# Fitting a minibinder to an AsnC-type protein

The surface our binder covers is a stretch of exposed β-strand and a neighbouring helix on a bacterial HTH AsnC-type domain-containing protein. Every structure and binding effect here is computed, and none is measured.

Target sequence: MIKLDHRDIEILRVLAREGRVSKAVLAEKINLSATPAWERLKKLEKHGLVTRYCAEFNLRKLGPHVTLFVAAELTDHTAASFQRFERALERHDEVVGCWALGGGFDYLLHIITRDIEAYQTLIDTMLDARIGIARYFTYIVTKQVKGPSAPPFALLAGQSD

Starting binder: GRPKHQIIVVFTSPDGSEAAIVSIVQDEDGEIELQLLGPDGEVKVRTLPADPDRNIAKMSKDEIADLAKEMLPDDLKDWTPKVFPQKNEN

Predicted complex (target, then binder):
């Protein structure tokens, strides 16, 4: 397990907020010279704590859309059934996230479509493919109240303030 | 309670450019929650108490549209409904 100091936590916060930055910008933001700042970043990347750099998008610029979370329960709770369901999701670009859950439902799906009719077409297609959905409930996002936020790096690294 | 039945109703403006969405959920205790998402992002929520004679899974599409329409402001009540039952109900 990698040990992180206060400067390492600040690097992670910069990356979460700003994405990939130059040596000079990183050094300025964490108050180190460029070489030590860069060496710390390379250590975090080599360890695998920093995996990749991705853009964030304002989807409203592409026209209207709806965001949905779907709680799904499978008919069968076998390893083969879970693998079949999970593999089938790869065919649907509209499914932008999926988590296996403990408790009353087996999965939570994160779905983005143009509108509700497009969503209904998607879910009907998945049901017709018989990928194992016994029942599901649809939650339409009306407002994003918070996020996306940086992970709580200090908390997770065990740094009490 | 735990949700048992769900129906989504979409109301479309006469020119097709705007929509209002009503989600209707009946839980295992029979209580119904209606949630409106208006064209301007307006949200309204209403609950109806359990009624042993009311099961939204057995209501016709016209009856569901009429129930959902009660959530709309008066100026939207002429918009065209489309009813989407969320399948897999038992």
């Amino acid at each position: 397990m990698i040990k992180l100091d206060h400067r390492d936590i600040e690097i992670l916060r910069v990356l979460a907020r700003e994405g990939r930055v130059s040596k000079a910008v990183l050094a300025e933001k964490i108050n180190l010279s460029a070489t030590p700042a860069w060496e710390r970043l390379k250590k975090l990347e080599k360890h695998g704590l920093v995996t990749r750099y991705c853009a964030e998008f304002n989807l409203r610029k592409l026209g209207p859309h709806v965001t949905l979370f779907v709680a799904a329960e499978l008919t069968d709770h076998t390893a083969a059934s879970f693998q079949r369901f999970e593999r089938a999701l790869e065919r649907h670009d509209e499914v932008v996230g999926c988590w296996a859950l403990g408790g009353g439902f087996d999965y939570l799906l994160h779905i983005i479509t143009r509108d509700i009719e497009a969503y209904q077409t998607l879910i009907d297609t998945m049901l017709d493919a018989r990928i194992g959905i016994a029942r599901y409930f649809t939650y339409i996002v009306t407002k994003q109240v918070k996020g996306p936020s940086a992970p709580p790096f200090a908390l997770l690294a065990g740094q009490s303030d | 309670g735990r949700p048992k039945h769900q129906i989504i109703v979409v109301f479309t403006s006469p020119d097709g450019s705007e929509a209002a969405i009503v989600s209707i959920v009946q839980d295992e205790d029979g209580e119904i929650e209606l949630q409106l998402l208006g064209p301007d992002g307006e949200v309204k929520v209403r609950t109806l108490p359990a009624d042993p004679d009311r099961n939204i899974a057995k209501m016709s599409k016209d009856e569901i549209a009429d129930l959902a329409k009660e959530m709309l402001p008066d100026d939207l009540k002429d918009w065209t409904p489309k009813v989407f039952p969320q399948k897999n109900e038992n």

The target's strand runs through Ala134 to Ile140, with Thr142 just beyond, and its helix displays Ile116, Glu117, Gln120 and Leu127. Mutations are always in the 90-residue binder, so any higher residue number belongs to the target. Each design is made from, and compared with, the best so far: the incumbent.

## Lysine 87 to arginine, asparagine 88 to tryptophan, glutamate 89 to leucine

Problem: Are these mutations expected to increase affinity for the target?

Solution: No, a decrease is expected. In the binder's tail, Arg87 adds salt bridges to Asp124 and Asp128, Trp88 inherits the contact with Arg135, and Leu89 reaches Leu127. These gains do not explain the decline, and the starting design stays.

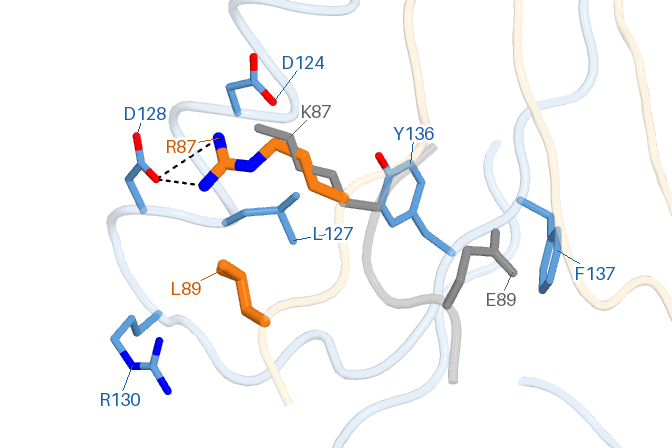
Lysine 87 to arginine and glutamate 89 to leucine near Asp124, Leu127 and Asp128, with old side chains gray, new ones orange and target residues blue. In every panel, a dashed line is a polar contact in that particular model; some don't hold up in repeat predictions, and the text doesn't count them.

## Lysine 4 to isoleucine, alanine 19 to glutamate

Problem: Is this design predicted to bind more strongly or more weakly than the incumbent?

Solution: More strongly. Ile4 only grazes Phe137, as lysine did. On the second strand, Glu19 brings a like charge near Asp115, where alanine had no lasting contact. Binder Arg2 loses its salt bridge to target Glu73, and Lys87 its backbone hydrogen bond to Tyr136. The contacts leave the gain unexplained, but both mutations go forward.

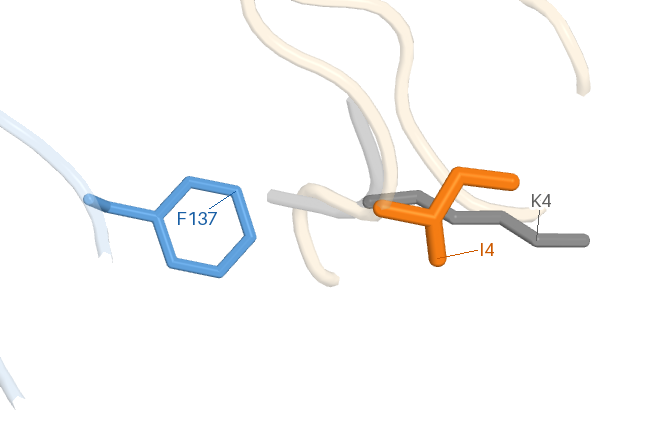
Lysine 4 to isoleucine beside target Phe137.

## Isoleucine 4 to lysine, serine 23 to aspartate, phenylalanine 84 to tyrosine

Problem: Do these mutations tend to improve or spoil modelled binding?

Solution: They tend to improve it. The restored Lys4 still skims Phe137, and Asp23 newly brushes Thr138. On the fifth strand, Tyr84 keeps phenylalanine's contacts with Ile116 and Gln120, though not Glu117. A ring with a hydroxyl may suit this partly polar patch, but no mutation can be credited alone. All three join the incumbent.

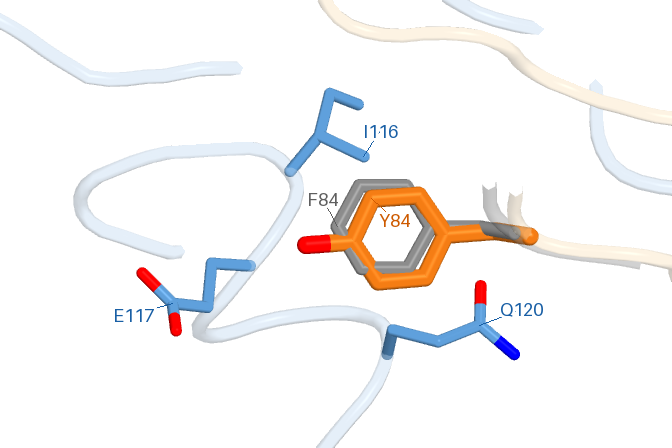
Phenylalanine 84 to tyrosine among target Ile116, Glu117 and Gln120.

## Glutamate 19 to methionine, proline 85 to isoleucine, glutamate 89 to aspartate

Problem: In what direction, if any, would these mutations move predicted binding?

Solution: Downward. Met19 removes the like charge near Asp115, Ile85 keeps proline's light touch on Tyr136 but not Gln120, and Asp89 brushes Arg135 as well as Ala134. Losing proline's rigidity might loosen the tail, though the effects cannot be separated.

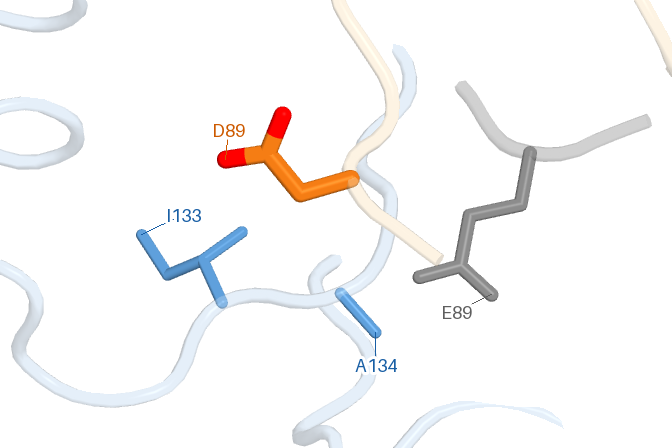
Glutamate 89 to aspartate near target Ile133 and Ala134, with the old binder overlaid on the new pose.

## Tyrosine 84 to tryptophan

Problem: Does the Trp84 design lose or gain computed affinity relative to the incumbent?

Solution: It loses affinity. The larger ring meets Glu117 and Gln120 but leaves Ile116, while binder Gln86 loses its hydrogen bonds to Gln120 and Thr138. Tryptophan probably fits this space less well, despite a new salt bridge from Lys87 to Asp128.

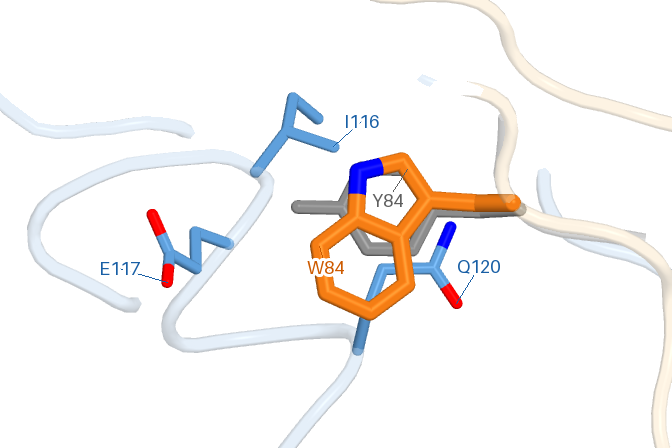
Tyrosine 84 to tryptophan beside target Ile116, Glu117 and Gln120.

## Arginine 2 to glutamate, tyrosine 84 to arginine

Problem: Is this pair predicted to hurt the interaction?

Solution: Yes, badly. Glu2 removes a like charge near Arg135 but finds no partner. Arg84 forms salt bridges with Glu117 and Asp124 and keeps Gln120, yet abandons Ile116, as tryptophan did. Exposed charge pairs may be poor payment for hydrophobic cover, although Glu2 could share the blame.

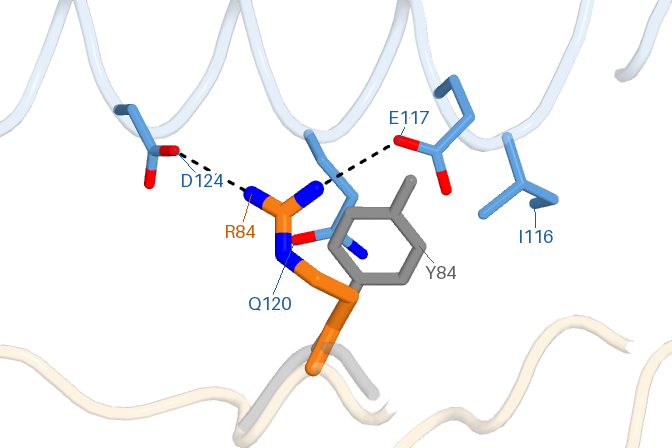
Tyrosine 84 to arginine with target Ile116, Glu117, Gln120 and Asp124.

## Glutamate 19 to glutamine, leucine 37 to glutamate

Problem: Are these mutations expected to raise affinity?

Solution: No, a large decrease is expected. Gln19 drops the like charge near Asp115 and makes no lasting contact. On the third strand, Glu37 lies against Thr142, where leucine skimmed Ile140. Binder Ile21 parts from Ile116, and Gln86 from Gln120 and Tyr136. A carboxylate at 37 may be costly to shield from water, but it is not tested alone.

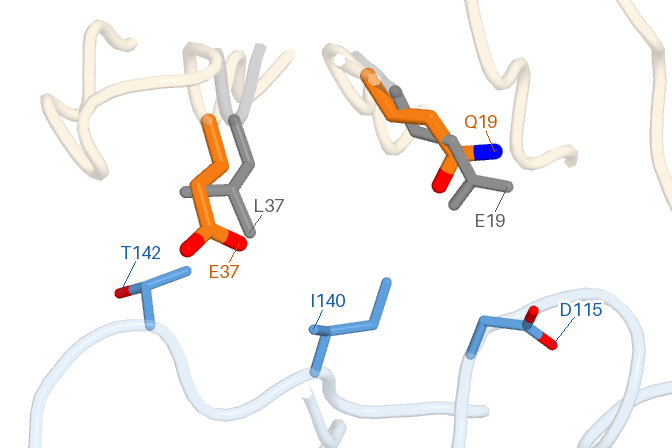
Leucine 37 to glutamate and glutamate 19 to glutamine near target Asp115, Ile140 and Thr142.

## Asparagine 88 to aspartate

Problem: Is the Asp88 design a stronger or weaker predicted binder than the incumbent?

Solution: Much weaker. Asn88 lightly touches Arg135 and Phe137, whereas aspartate holds neither, and Gln86 lets go of Gln120, Tyr136 and Thr138. Aspartate has nearly the same shape but trades a hydrogen-bond donor for a charge, which may unsettle the tail.

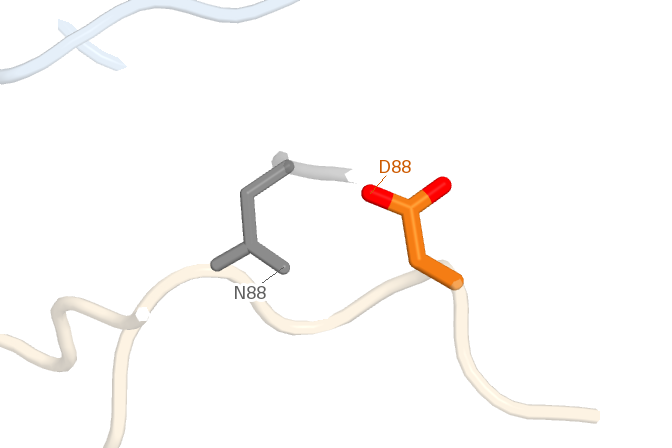
Asparagine 88 to aspartate, with the old binder overlaid on the new pose and no target residue close enough to draw.

## Lysine 82 to leucine

Problem: Does Leu82 tend to improve or spoil modelled binding?

Solution: It spoils it severely. Lys82, on the fifth strand, forms a salt bridge with Glu117, while leucine finds no partner. Gln86 again loses Gln120, Tyr136 and Thr138, suggesting that the charge pair helps position this whole segment.

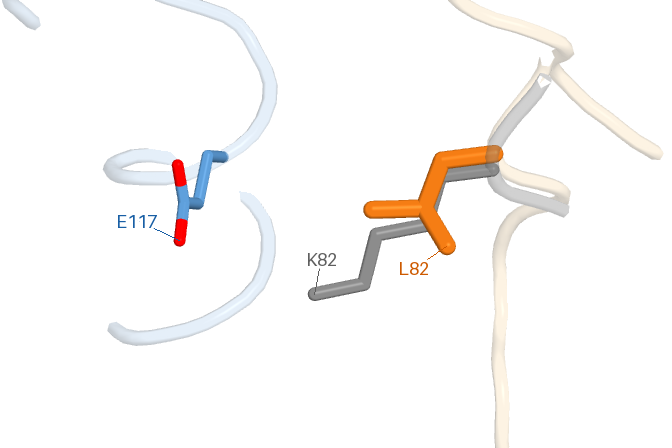
Lysine 82 to leucine beside target Glu117.

## Lysine 4 to methionine

Problem: Which way, if at all, would Met4 move computed binding?

Solution: Downward. Either side chain merely grazes Phe137 from the first strand, yet Gln86 loses the same partners again. The local contacts do not explain why, and since isoleucine here was part of an improvement, we cannot simply blame hydrophobicity.

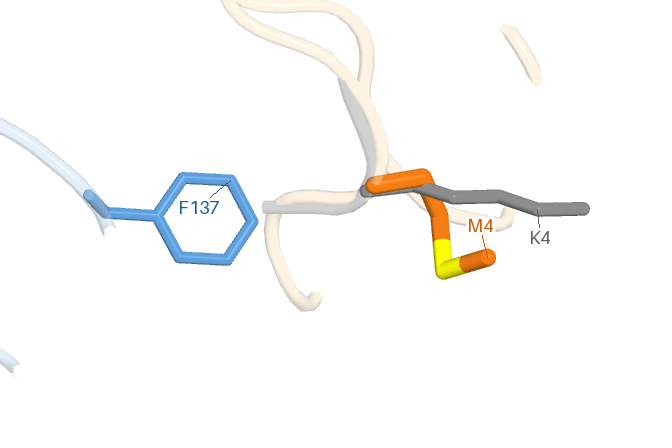
Lysine 4 to methionine beside target Phe137.

## Lysine 87 to glutamate

Problem: Does the Glu87 design lose or gain predicted affinity?

Solution: It loses a great deal. Lys87 rests against Leu127 and Tyr136, but glutamate keeps neither contact, and Gln86 also leaves Tyr136. The shorter, negative side chain probably offers less nonpolar surface and is repelled by nearby Asp124 and Asp128.

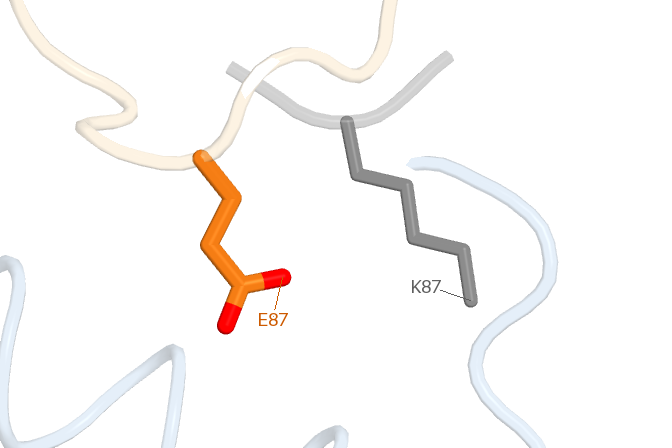
Lysine 87 to glutamate, with the old binder overlaid on the new pose and no target residue within drawing range.

## Asparagine 90 to arginine

Problem: Is Arg90 likely to hurt the modelled interaction?

Solution: No, it is predicted to help. The terminal asparagine has no lasting contact, and arginine only brushes Ala134 and Arg135. However, Lys87 gains a hydrogen bond to the backbone of Ala134, Asn88 gains one to that of Tyr136, and Leu37 meets Thr142. The benefit may be indirect, through a better-seated tail. This design becomes the incumbent.

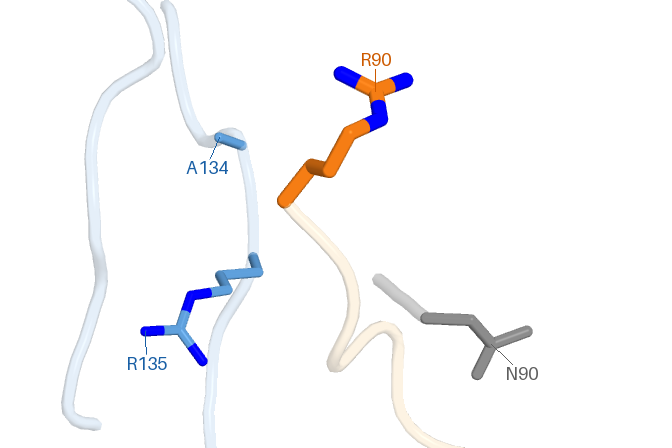
Asparagine 90 to arginine near target Ala134 and Arg135, with the old binder overlaid on the new pose.

## Lysine 87 to methionine, glutamate 89 to glycine

Problem: Is this pair expected to increase affinity?

Solution: No, a decrease is expected. Met87 keeps Leu127 and the backbone pairing with Tyr136, and adds Ile133 and Arg135, but loses the hydrogen bond to Ala134. Gly89 no longer brushes Ala134, and Asn88 loses its bond to Tyr136. Either the missing amine or glycine's flexibility could be responsible.

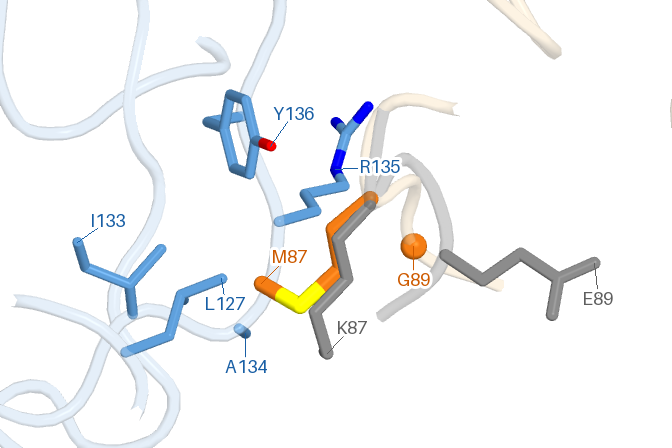
Lysine 87 to methionine and glutamate 89 to glycine near target Leu127 and Ile133 through Tyr136.

## Isoleucine 8 to asparagine

Problem: Is the Asn8 design predicted to be stronger or weaker than the incumbent?

Solution: Far weaker. Ile8, on the first strand, nestles against Thr138 and Ile140. Asparagine instead hydrogen-bonds to Gln120, and the binder shifts. Despite new contacts along the target strand, Gln86 loses its bonds to Gln120 and Thr138, and Lys87 leaves Leu127. Nonpolar bulk here seems to hold the pose.

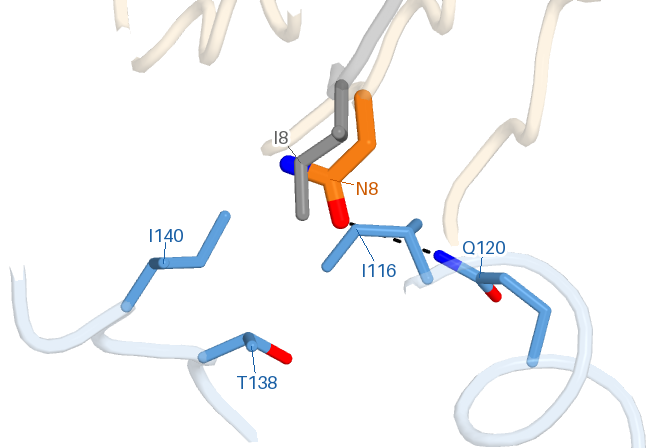
Isoleucine 8 to asparagine among target Ile116, Gln120, Thr138 and Ile140.

## Glutamate 19 to lysine, leucine 37 to arginine

Problem: Do these mutations tend to improve or spoil computed binding?

Solution: They spoil it greatly. Lys19 swaps the like charge near Asp115 for a salt bridge with Glu117, and Arg37 trades leucine's Thr142 contact for a hydrogen bond to the Val141 backbone. Meanwhile Lys82 loses Glu117 and Tyr84 loses Ile116. The new lysine may simply displace an established partner, though Arg37 could contribute.

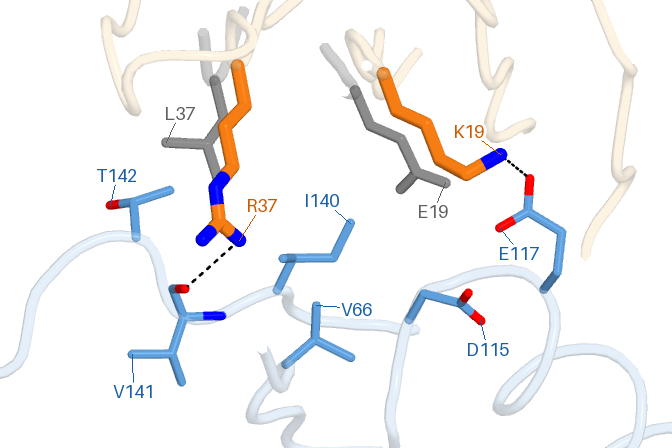
Leucine 37 to arginine and glutamate 19 to lysine near target Asp115, Glu117, Val141 and Thr142.

## What this target asks of a binder

The best design is the Arg90 incumbent, which also carries Glu19, Asp23 and Tyr84. It is predicted to bind far better than the start, with a confidently modelled interface.

Final binder: GRPKHQIIVVFTSPDGSEEAIVDIVQDEDGEIELQLLGPDGEVKVRTLPADPDRNIAKMSKDEIADLAKEMLPDDLKDWTPKVYPQKNER

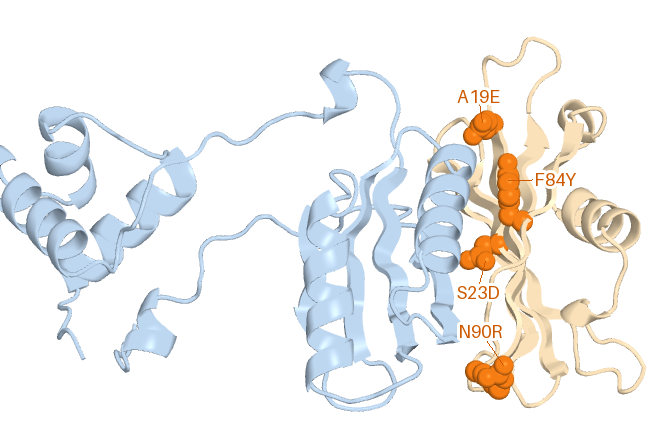
The final complex, with the target pale blue, the binder pale orange and side chains that differ from the start as orange spheres.

The predictions favor a nonpolar centre: binder Ile8 against Thr138 and Ile140, Val10 and Ile21 against Ile116, and Leu37 and Val43 beside Thr142. Position 84 does best with a modest aromatic ring that reaches Ile116, and position 82 with a positive charge facing Glu117.

They also favor hydrogen bonds along the target strand: Gln6 to the Thr138 backbone, Gln86 to Gln120, Tyr136 and Thr138, and Lys87 and Asn88 to the backbone around Ala134 and Tyr136, with Arg90 ending the tail. Glu19 is worth keeping despite nearby Asp115, although it is never tested alone.

The predictions argue against acids at 87 or 88, asparagine at 8, leucine at 82, tryptophan at 84, methionine at 4 and, less certainly, charges at 37. New salt bridges are no sure gain here, especially when they come at the expense of existing contacts.